# Designing a nanobody against an FMN-binding protein

The target is an FMN-binding protein from Prolixibacteraceae.

Target sequence: MKNYAFILLFVAGLLLDYSVSNAQNPGKIQKLLARELELDKSEFELQACDLNTELAEKINAAYKLYVKGEHSGLVILANGMGRYDEFTFLVLTNPDKSTRLVRVVNYVSEYGGEIGSKKWLGQFVGYKGEALKYGDDIQAISGATYSASSITHRMTEIMELIQRTDF

Starting nanobody, numbered sequentially along the chain: QVQLVESGGGLVQPRGSLRLSCAASGFTSDIVAMSWYRQAPGKEREMVSTIHSFGGRTNYSDSVKGRFTISRDNAKNTVYLHMNSLKPEDTAVYYCNAVSGSSTPWGQGTQVTVSS

Structure prediction before any mutation:
């Protein structure tokens, strides 16, 4: 519960602003990254990024990742749409903003859970924002078309935006 | 035990060529993608190229596009990076990375040095 858009000191008499985080616990993101990077939680740090209007329309949150004090990429949280429910996914980039990994963070439907597969999500590794077509560039998943086509589309939107944004 | 072994690095003259190899062994599930990364002293590790199992789709960083070619020998679970028109800026340790259903290991790296 740390993703408040923060109150400026001078704002105590003006406006309280909240950054409403998605349903994800920030500690859950840190735990996921510790596991995926094979690091202790003390070995890396996430610095929240302010979202401009364009970013805020497309993603839930962005962080700079530092590993042992060195910039190691960006962490992006965004939603996709399954057949019945939204789900949240995480994109970790390399410092050059190419995709390093993609993970589904919260998926509640009993259908389409195959999009949580590291194998299937591995198809986004190296991606930087060129056009991707579900079924042609990204292998289709039987029984998960809505979720898989959604995350493929969202990756195209997000990565194109990331390439042209200063963080 | 899962293992990636890089080879083929060395010292080369500018505009020269090298071929790097990364041999994968011990994987229990299919490898979805294999990538080359590089890291020069004092610089961040960067993606160089990726090759995917589905459709043979490839990605290249802008700095190497047109000069480097990634290829794969499926029978040997080996990925190659053919480096042409080498520049001093290509000097780095080159690392192999693989993505499978069970793991995403890294190799130990191989040094490429392009004399200036």
């Amino acid at each position: 519960m740390k993703n408040y858009a923060f109150i400026l000191l001078f704002v105590a008499g003006l406006l309280l602003d909240y950054s409403v985080s998605n349903a994800q616990n920030p500690g859950k993101i840190q735990k996921l990254l510790a596991r995926e990077l094979e690091l202790d939680k003390s070995e890396f740090e996430l610095q929240a990024c302010d979202l401009n209007t364009e970013l805020a329309e497309k993603i839930n949150a962005a962080y700079k990742l530092y590993v042992k004090g060195e910039h190691s990429g960006l962490v992006i949280l965004a939603n996709g749409m399954g057949r019945y429910d939204e789900f949240t996914f995480l994109v970790l980039t390399n410092p050059d903003k190419s995709t390093r990994l993609v993970r589904v963070v919260n998926y509640v439907s009993e259908y389409g859970g195959e999009i949580g597969s590291k194998k299937w999500l591995g198809q986004f590794v190296g991606y930087k924002g060129e056009a991707l077509k579900y079924g042609d560039d990204i292998q289709a998943i039987s029984g998960a078309t809505y979720s898989a086509s959604s995350i493929t589309h969202r990756m195209t939107e997000i990565m194109e935006l990331i390439q042209r944004t200063d963080f | 035990q899962v293992q990636l072994v890089e080879s083929g690095g060395g010292l080369v003259q500018p505009r020269g060529s090298l071929r790097l190899s990364c041999a994968a062994s011990g994987f229990t599930s299919d490898i979805v993608a294999m990538s080359w990364y590089r890291q020069a002293p004092g610089k961040e590790r960067e993606m160089v190229s990726t090759i995917h199992s589905f459709g043979g789709r490839t990605n290249y960083s802008d700095s190497v596009k047109g000069r480097f070619t990634i290829s794969r020998d499926n029978a040997k679970n080996t990925v190659y990076l053919h480096m042409n028109s080498l520049k001093p800026e290509d000097t780095a340790v080159y690392y192999c990375n693989a993505v499978s259903g069970s793991s995403t290991p890294w190799g130990q790296g191989t040094q490429v040095t392009v004399s200036s």

All structures and binding effects here come from computation, and none has been measured.

## CDR2 and CDR3

What does F54P, in the nanobody's CDR2, do to the interaction with the target? It is predicted to loosen it greatly. F54 lies against the target's loop residues D137, I138 and Q139, whereas the proline variant yields no reliable pose. Proline removes a broad aromatic surface and constrains the backbone, and either change could matter. The starting design remains the parent.

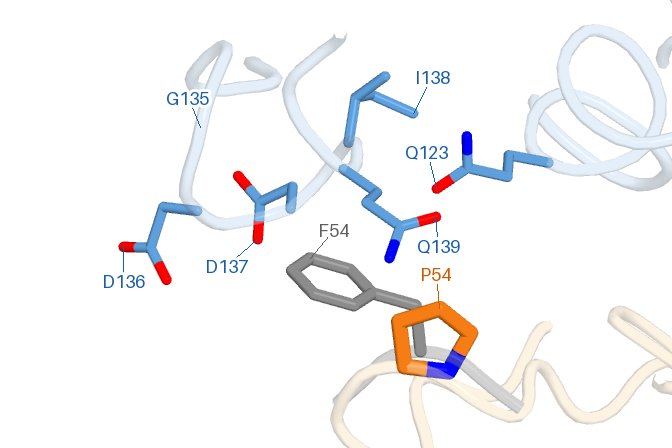
F54P near target D137, I138 and Q139, with the old side chain gray, the new one orange and target residues blue. Dashes in these pictures mark polar contacts in a single prediction; a bond that most other predictions lack is treated as absent in the text.

Is predicted binding stronger or weaker for the CDR2 variant H52R? Much weaker. H52 fits against target Q123 and V125 and hydrogen-bonds to the V125 backbone. With arginine, the complex cannot be modelled with confidence. A long, charged chain probably cannot reproduce the compact ring's fit.

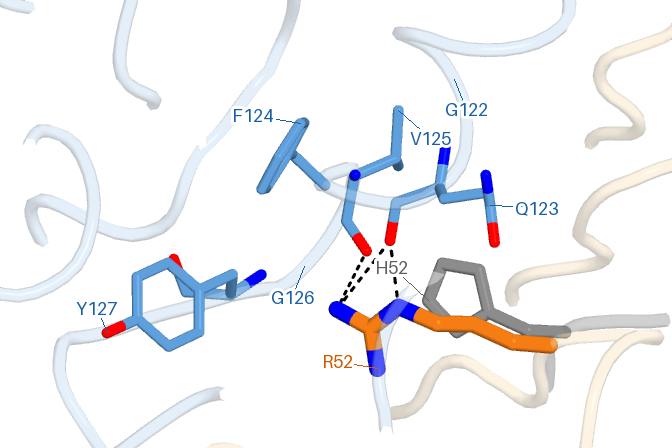
H52R near target Q123 and V125.

If the parent acquires S103Y in CDR3, which way would binding move? Downward, according to the prediction. Neither serine nor tyrosine keeps a stable contact with the target here, so the contacts do not explain the decline.

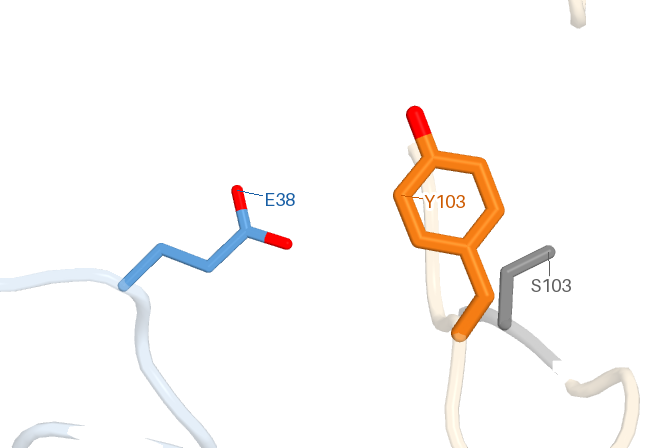
S103Y with target E38.

Is R57Y, in CDR2, predicted to strengthen or weaken binding? To weaken it sharply. R57 hydrogen-bonds to the backbone of target Q123 and D137 and rests against L132 and D137. The tyrosine variant has no dependable pose. Arginine's reach and multiple hydrogen-bond donors likely let it bridge two stretches of the target in a way tyrosine cannot.

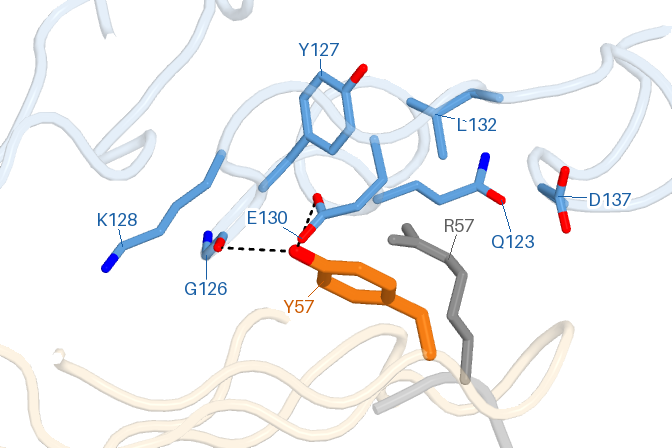
R57Y among target Q123, L132 and D137.

## Positions facing the target's helix and V125

What does V32G, in CDR1, do to the interaction? It loosens it considerably in the model. V32 nestles against K119, G122 and Q123 on a target helix, while glycine only grazes K119. Target G122 has no side chain, so the nanobody probably has to supply the bulk that fills this spot.

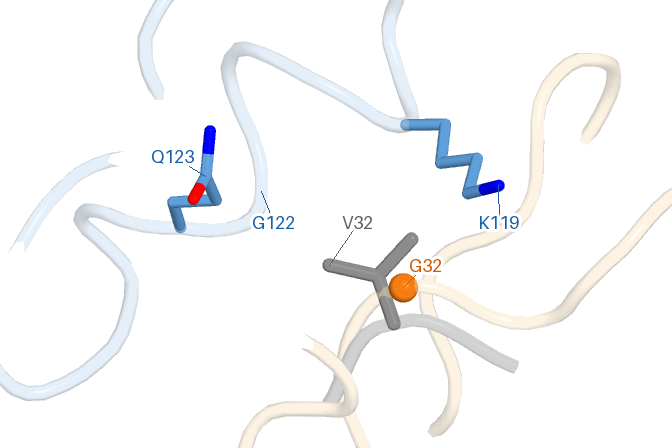
V32G beside target K119, G122 and Q123.

Which word fits the expected binding of the CDR2 variant T50I, stronger or weaker? Weaker, by a wide margin. T50 sits against target V125, and with isoleucine no trustworthy pose emerges. A hydrophobic residue might seem a natural partner for valine, but there may be too little room for a larger one.

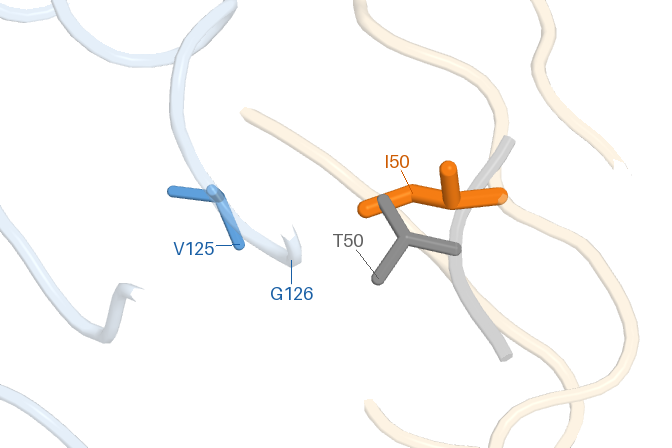
T50I near target V125 and G126.

Suppose the parent takes on H52T: where would binding go? Down, the model suggests. Threonine only brushes target Q123, giving up histidine's packing and hydrogen bond at V125. The nanobody's N59 gains a hydrogen bond to the target's G126 backbone, but its framework loses the Y37 hydrogen bond to target N94 and the contacts of E44 with P95 and M47 with G126. With both arginine and threonine faring poorly, histidine's particular shape and bonding appear to matter.

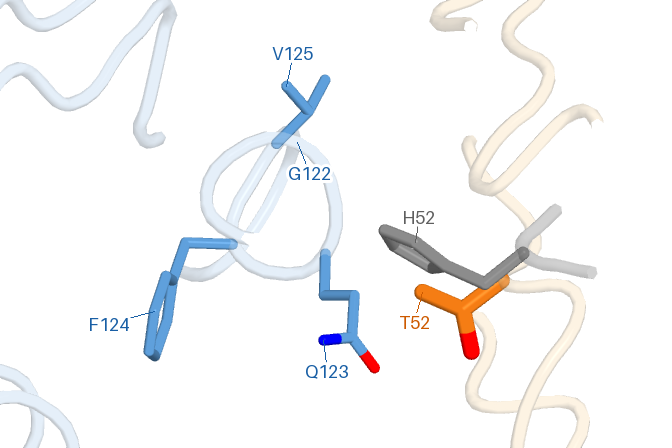
H52T beside target Q123 and V125.

Should T50L strengthen or weaken binding? It is predicted to weaken it severely. Leucine still meets target V125, but the nanobody's D30 loses its salt bridge to target K119, Y37 its hydrogen bond to N94, and E44 its contact with P95. These scattered losses suggest that the extra bulk shifts the whole nanobody. The parent is still the starting design.

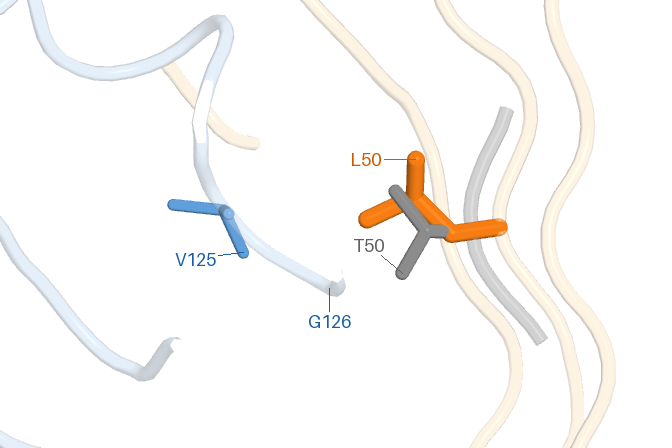
T50L near target V125 and G126.

## Along CDR3

How does V99Y affect the interaction? It is predicted to tighten it. Valine only skims target K118, G122 and V125. Tyrosine packs against all three and hydrogen-bonds to R103 and the K118 backbone. Its ring seems to fill an underused space while bringing a polar group within reach of partners. V99Y is carried forward in the new parent.

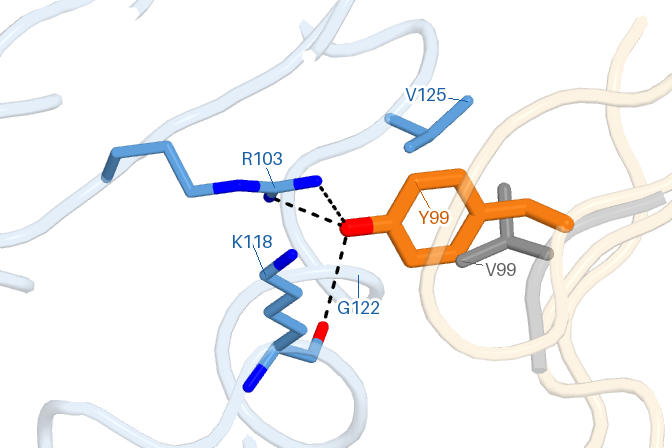
V99Y among target R103, K118, G122 and V125.

Does the T104D variant come out stronger or weaker in predicted binding? Stronger. Neither residue holds a consistent target contact in this comparison, so no direct interaction accounts for the gain. The added negative charge may suit nearby basic target residues, though that is an inference. T104D joins V99Y in the parent.

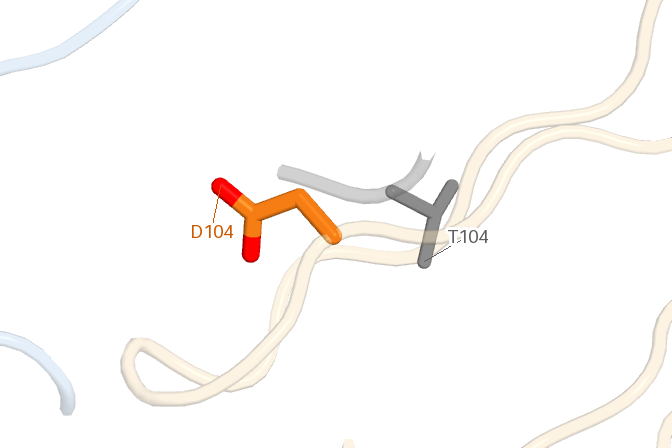
T104D, with no target residue close enough to be drawn.

Were the parent to acquire the reversion Y99V, which way would binding move? Downward, by prediction. Valine retains contact with target V125 but loses the hydrogen bonds to R103 and K118 and the packing against K118 and G122. Tyrosine thus appears to contribute with or without D104, and it stays.

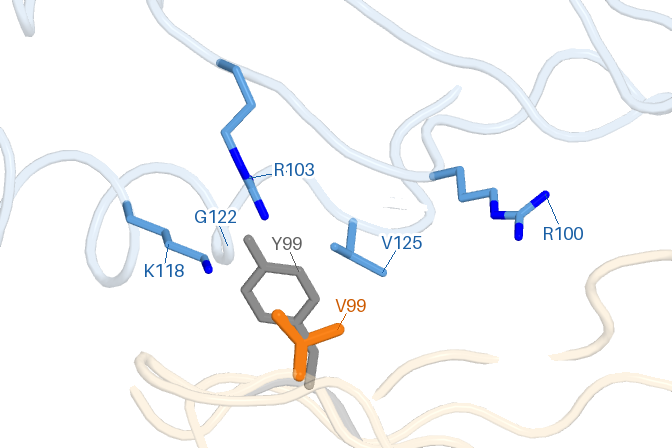
Y99V near target R103, K118, G122 and V125.

## Across the CDR loops

Is V32I, in CDR1, predicted to strengthen or weaken binding? Neither; it stays about the same. Isoleucine keeps valine's contacts with target K119 and G122, though not Q123. Set beside the glycine result, this suggests that a branched hydrophobic side chain is useful and that an extra carbon adds nothing. The parent keeps valine.

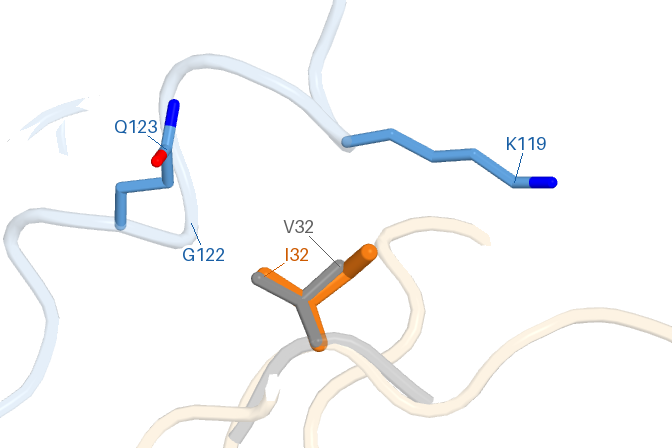
V32I beside target K119, G122 and Q123.

What does G55K, in CDR2, do to the interaction? It tightens it in the model. Glycine has no lasting target contact, whereas lysine forms a salt bridge with target D136 and a hydrogen bond to its backbone. Pairing with this acidic loop apparently outweighs the loss of the hydrogen bond between the nanobody's N59 and target E130. The parent now carries G55K, V99Y and T104D.

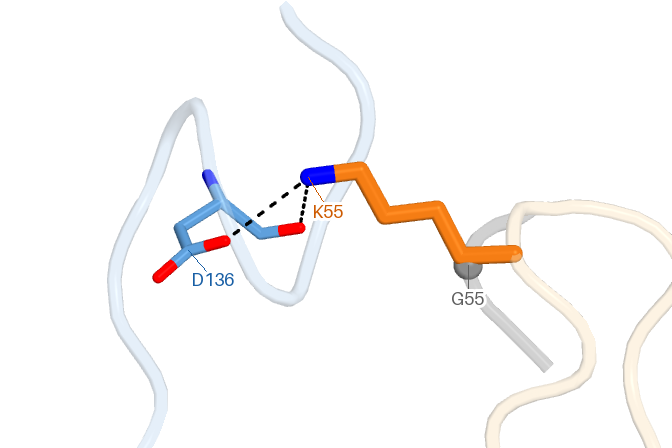
G55K beside target D136.

Is computed binding stronger or weaker with T50A? Weaker. Alanine hardly reaches target V125, and the framework loses Y37's packing against target N94, E44's hydrogen bond to H71 and E46's contact with D96. Since isoleucine and leucine also fare badly, threonine seems to be the size that fits, although its hydroxyl may help too.

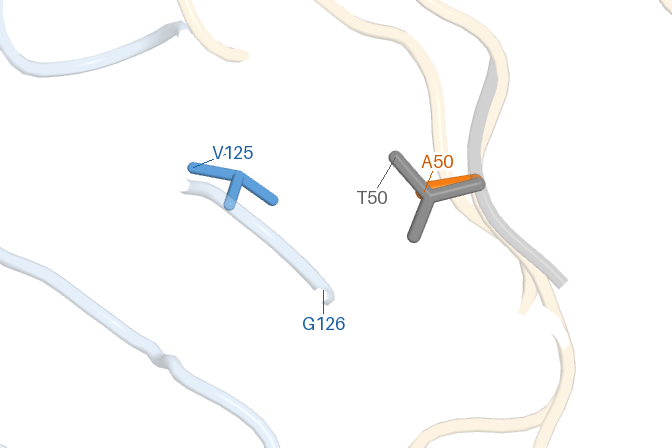
T50A near target V125 and G126.

If F54S enters the parent, in which direction would binding move? Steeply downward, the prediction says. Of phenylalanine's target partners, D137, I138 and Q139, serine keeps only a faint touch on Q139. The nanobody's K55 gains packing against target D136, but E44 loses its bond to H71 and E46 its contact with D96. Serine is probably too small to cover the loop.

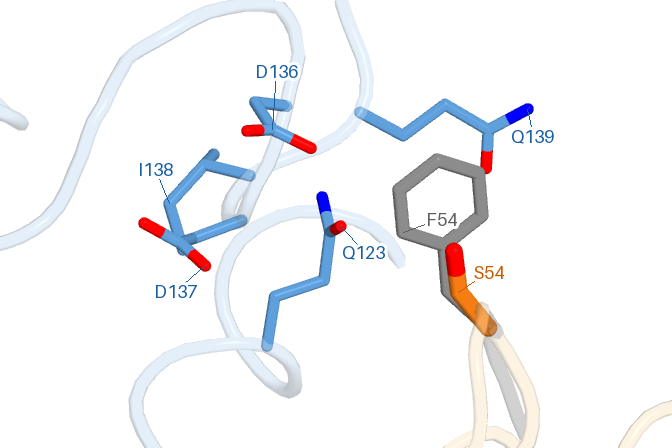
F54S near target D137, I138 and Q139.

Is F54L expected to strengthen or weaken binding? To weaken it greatly. Leucine contacts target I138 and Q139 but misses D137. The nanobody's N59 regains its bond to target E130, while A33 loses contact with V125 and E44 its bond to H71. E46 also moves away from the like-charged target D96. Hydrophobicity alone seems insufficient: the proline, serine and leucine results all point to phenylalanine's broad, flat ring.

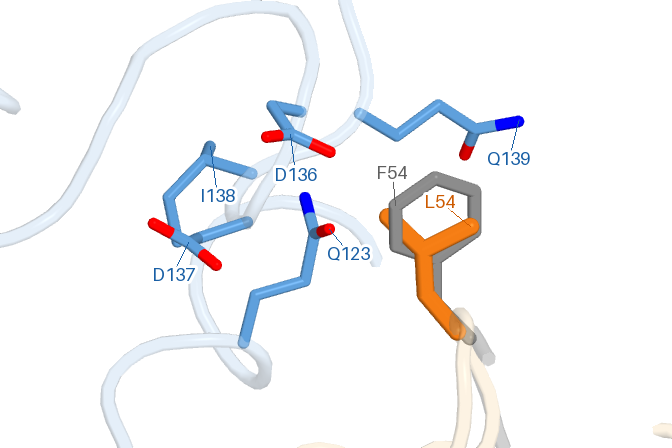
F54L near target D137, I138 and Q139.

What does Y99D, in CDR3, do to the interaction? It is predicted to loosen it drastically. Tyrosine bonds to target R103 and the K118 backbone and packs against K118, G122 and V125, while the aspartate variant has no credible pose. Despite the positive charges nearby, a short acid probably cannot replace the ring and may be costly to bury near V125. The parent is unchanged.

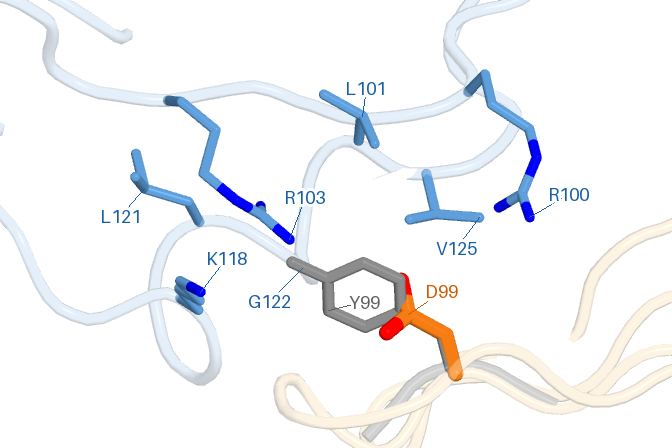
Y99D laid onto the parent's pose, near target R103, K118, G122 and V125.

## What this target wants from a binder

The best design combines G55K, V99Y and T104D. It is predicted to bind far better than the starting nanobody, and its interface is modelled with confidence.

Final sequence: QVQLVESGGGLVQPRGSLRLSCAASGFTSDIVAMSWYRQAPGKEREMVSTIHSFKGRTNYSDSVKGRFTISRDNAKNTVYLHMNSLKPEDTAVYYCNAYSGSSDPWGQGTQVTVSS

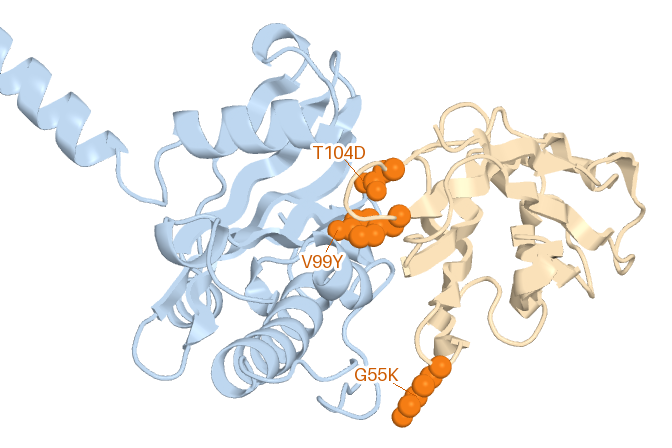
The whole final complex, with the target pale blue, the nanobody pale orange and side chains that differ from the start shown as orange spheres.

Against the target's helix and neighboring V125, the predictions favor a branched hydrophobic residue at nanobody position 32, threonine at 50, histidine at 52 and tyrosine at 99, where it also reaches target R103. Along the target's D136–Q139 loop, they favor phenylalanine at 54 for packing, lysine at 55 for charge pairing and arginine at 57 for backbone hydrogen bonds.

They also favor aspartate at 104. It forms a salt bridge with target R100 in the final model, although that contact is not evident when the mutation is introduced. The nanobody's framework residues Y37, E44, E46 and M47 contact the target around N94–S98, but no variant tests them directly.

The predictions argue against stripping the side chain from 32, enlarging or shrinking 50, replacing H52 or R57, and placing tyrosine at 103. They also disfavor trading the aromatic rings at 54 and 99 for smaller groups, even ones whose hydrophobicity or charge looks suitable.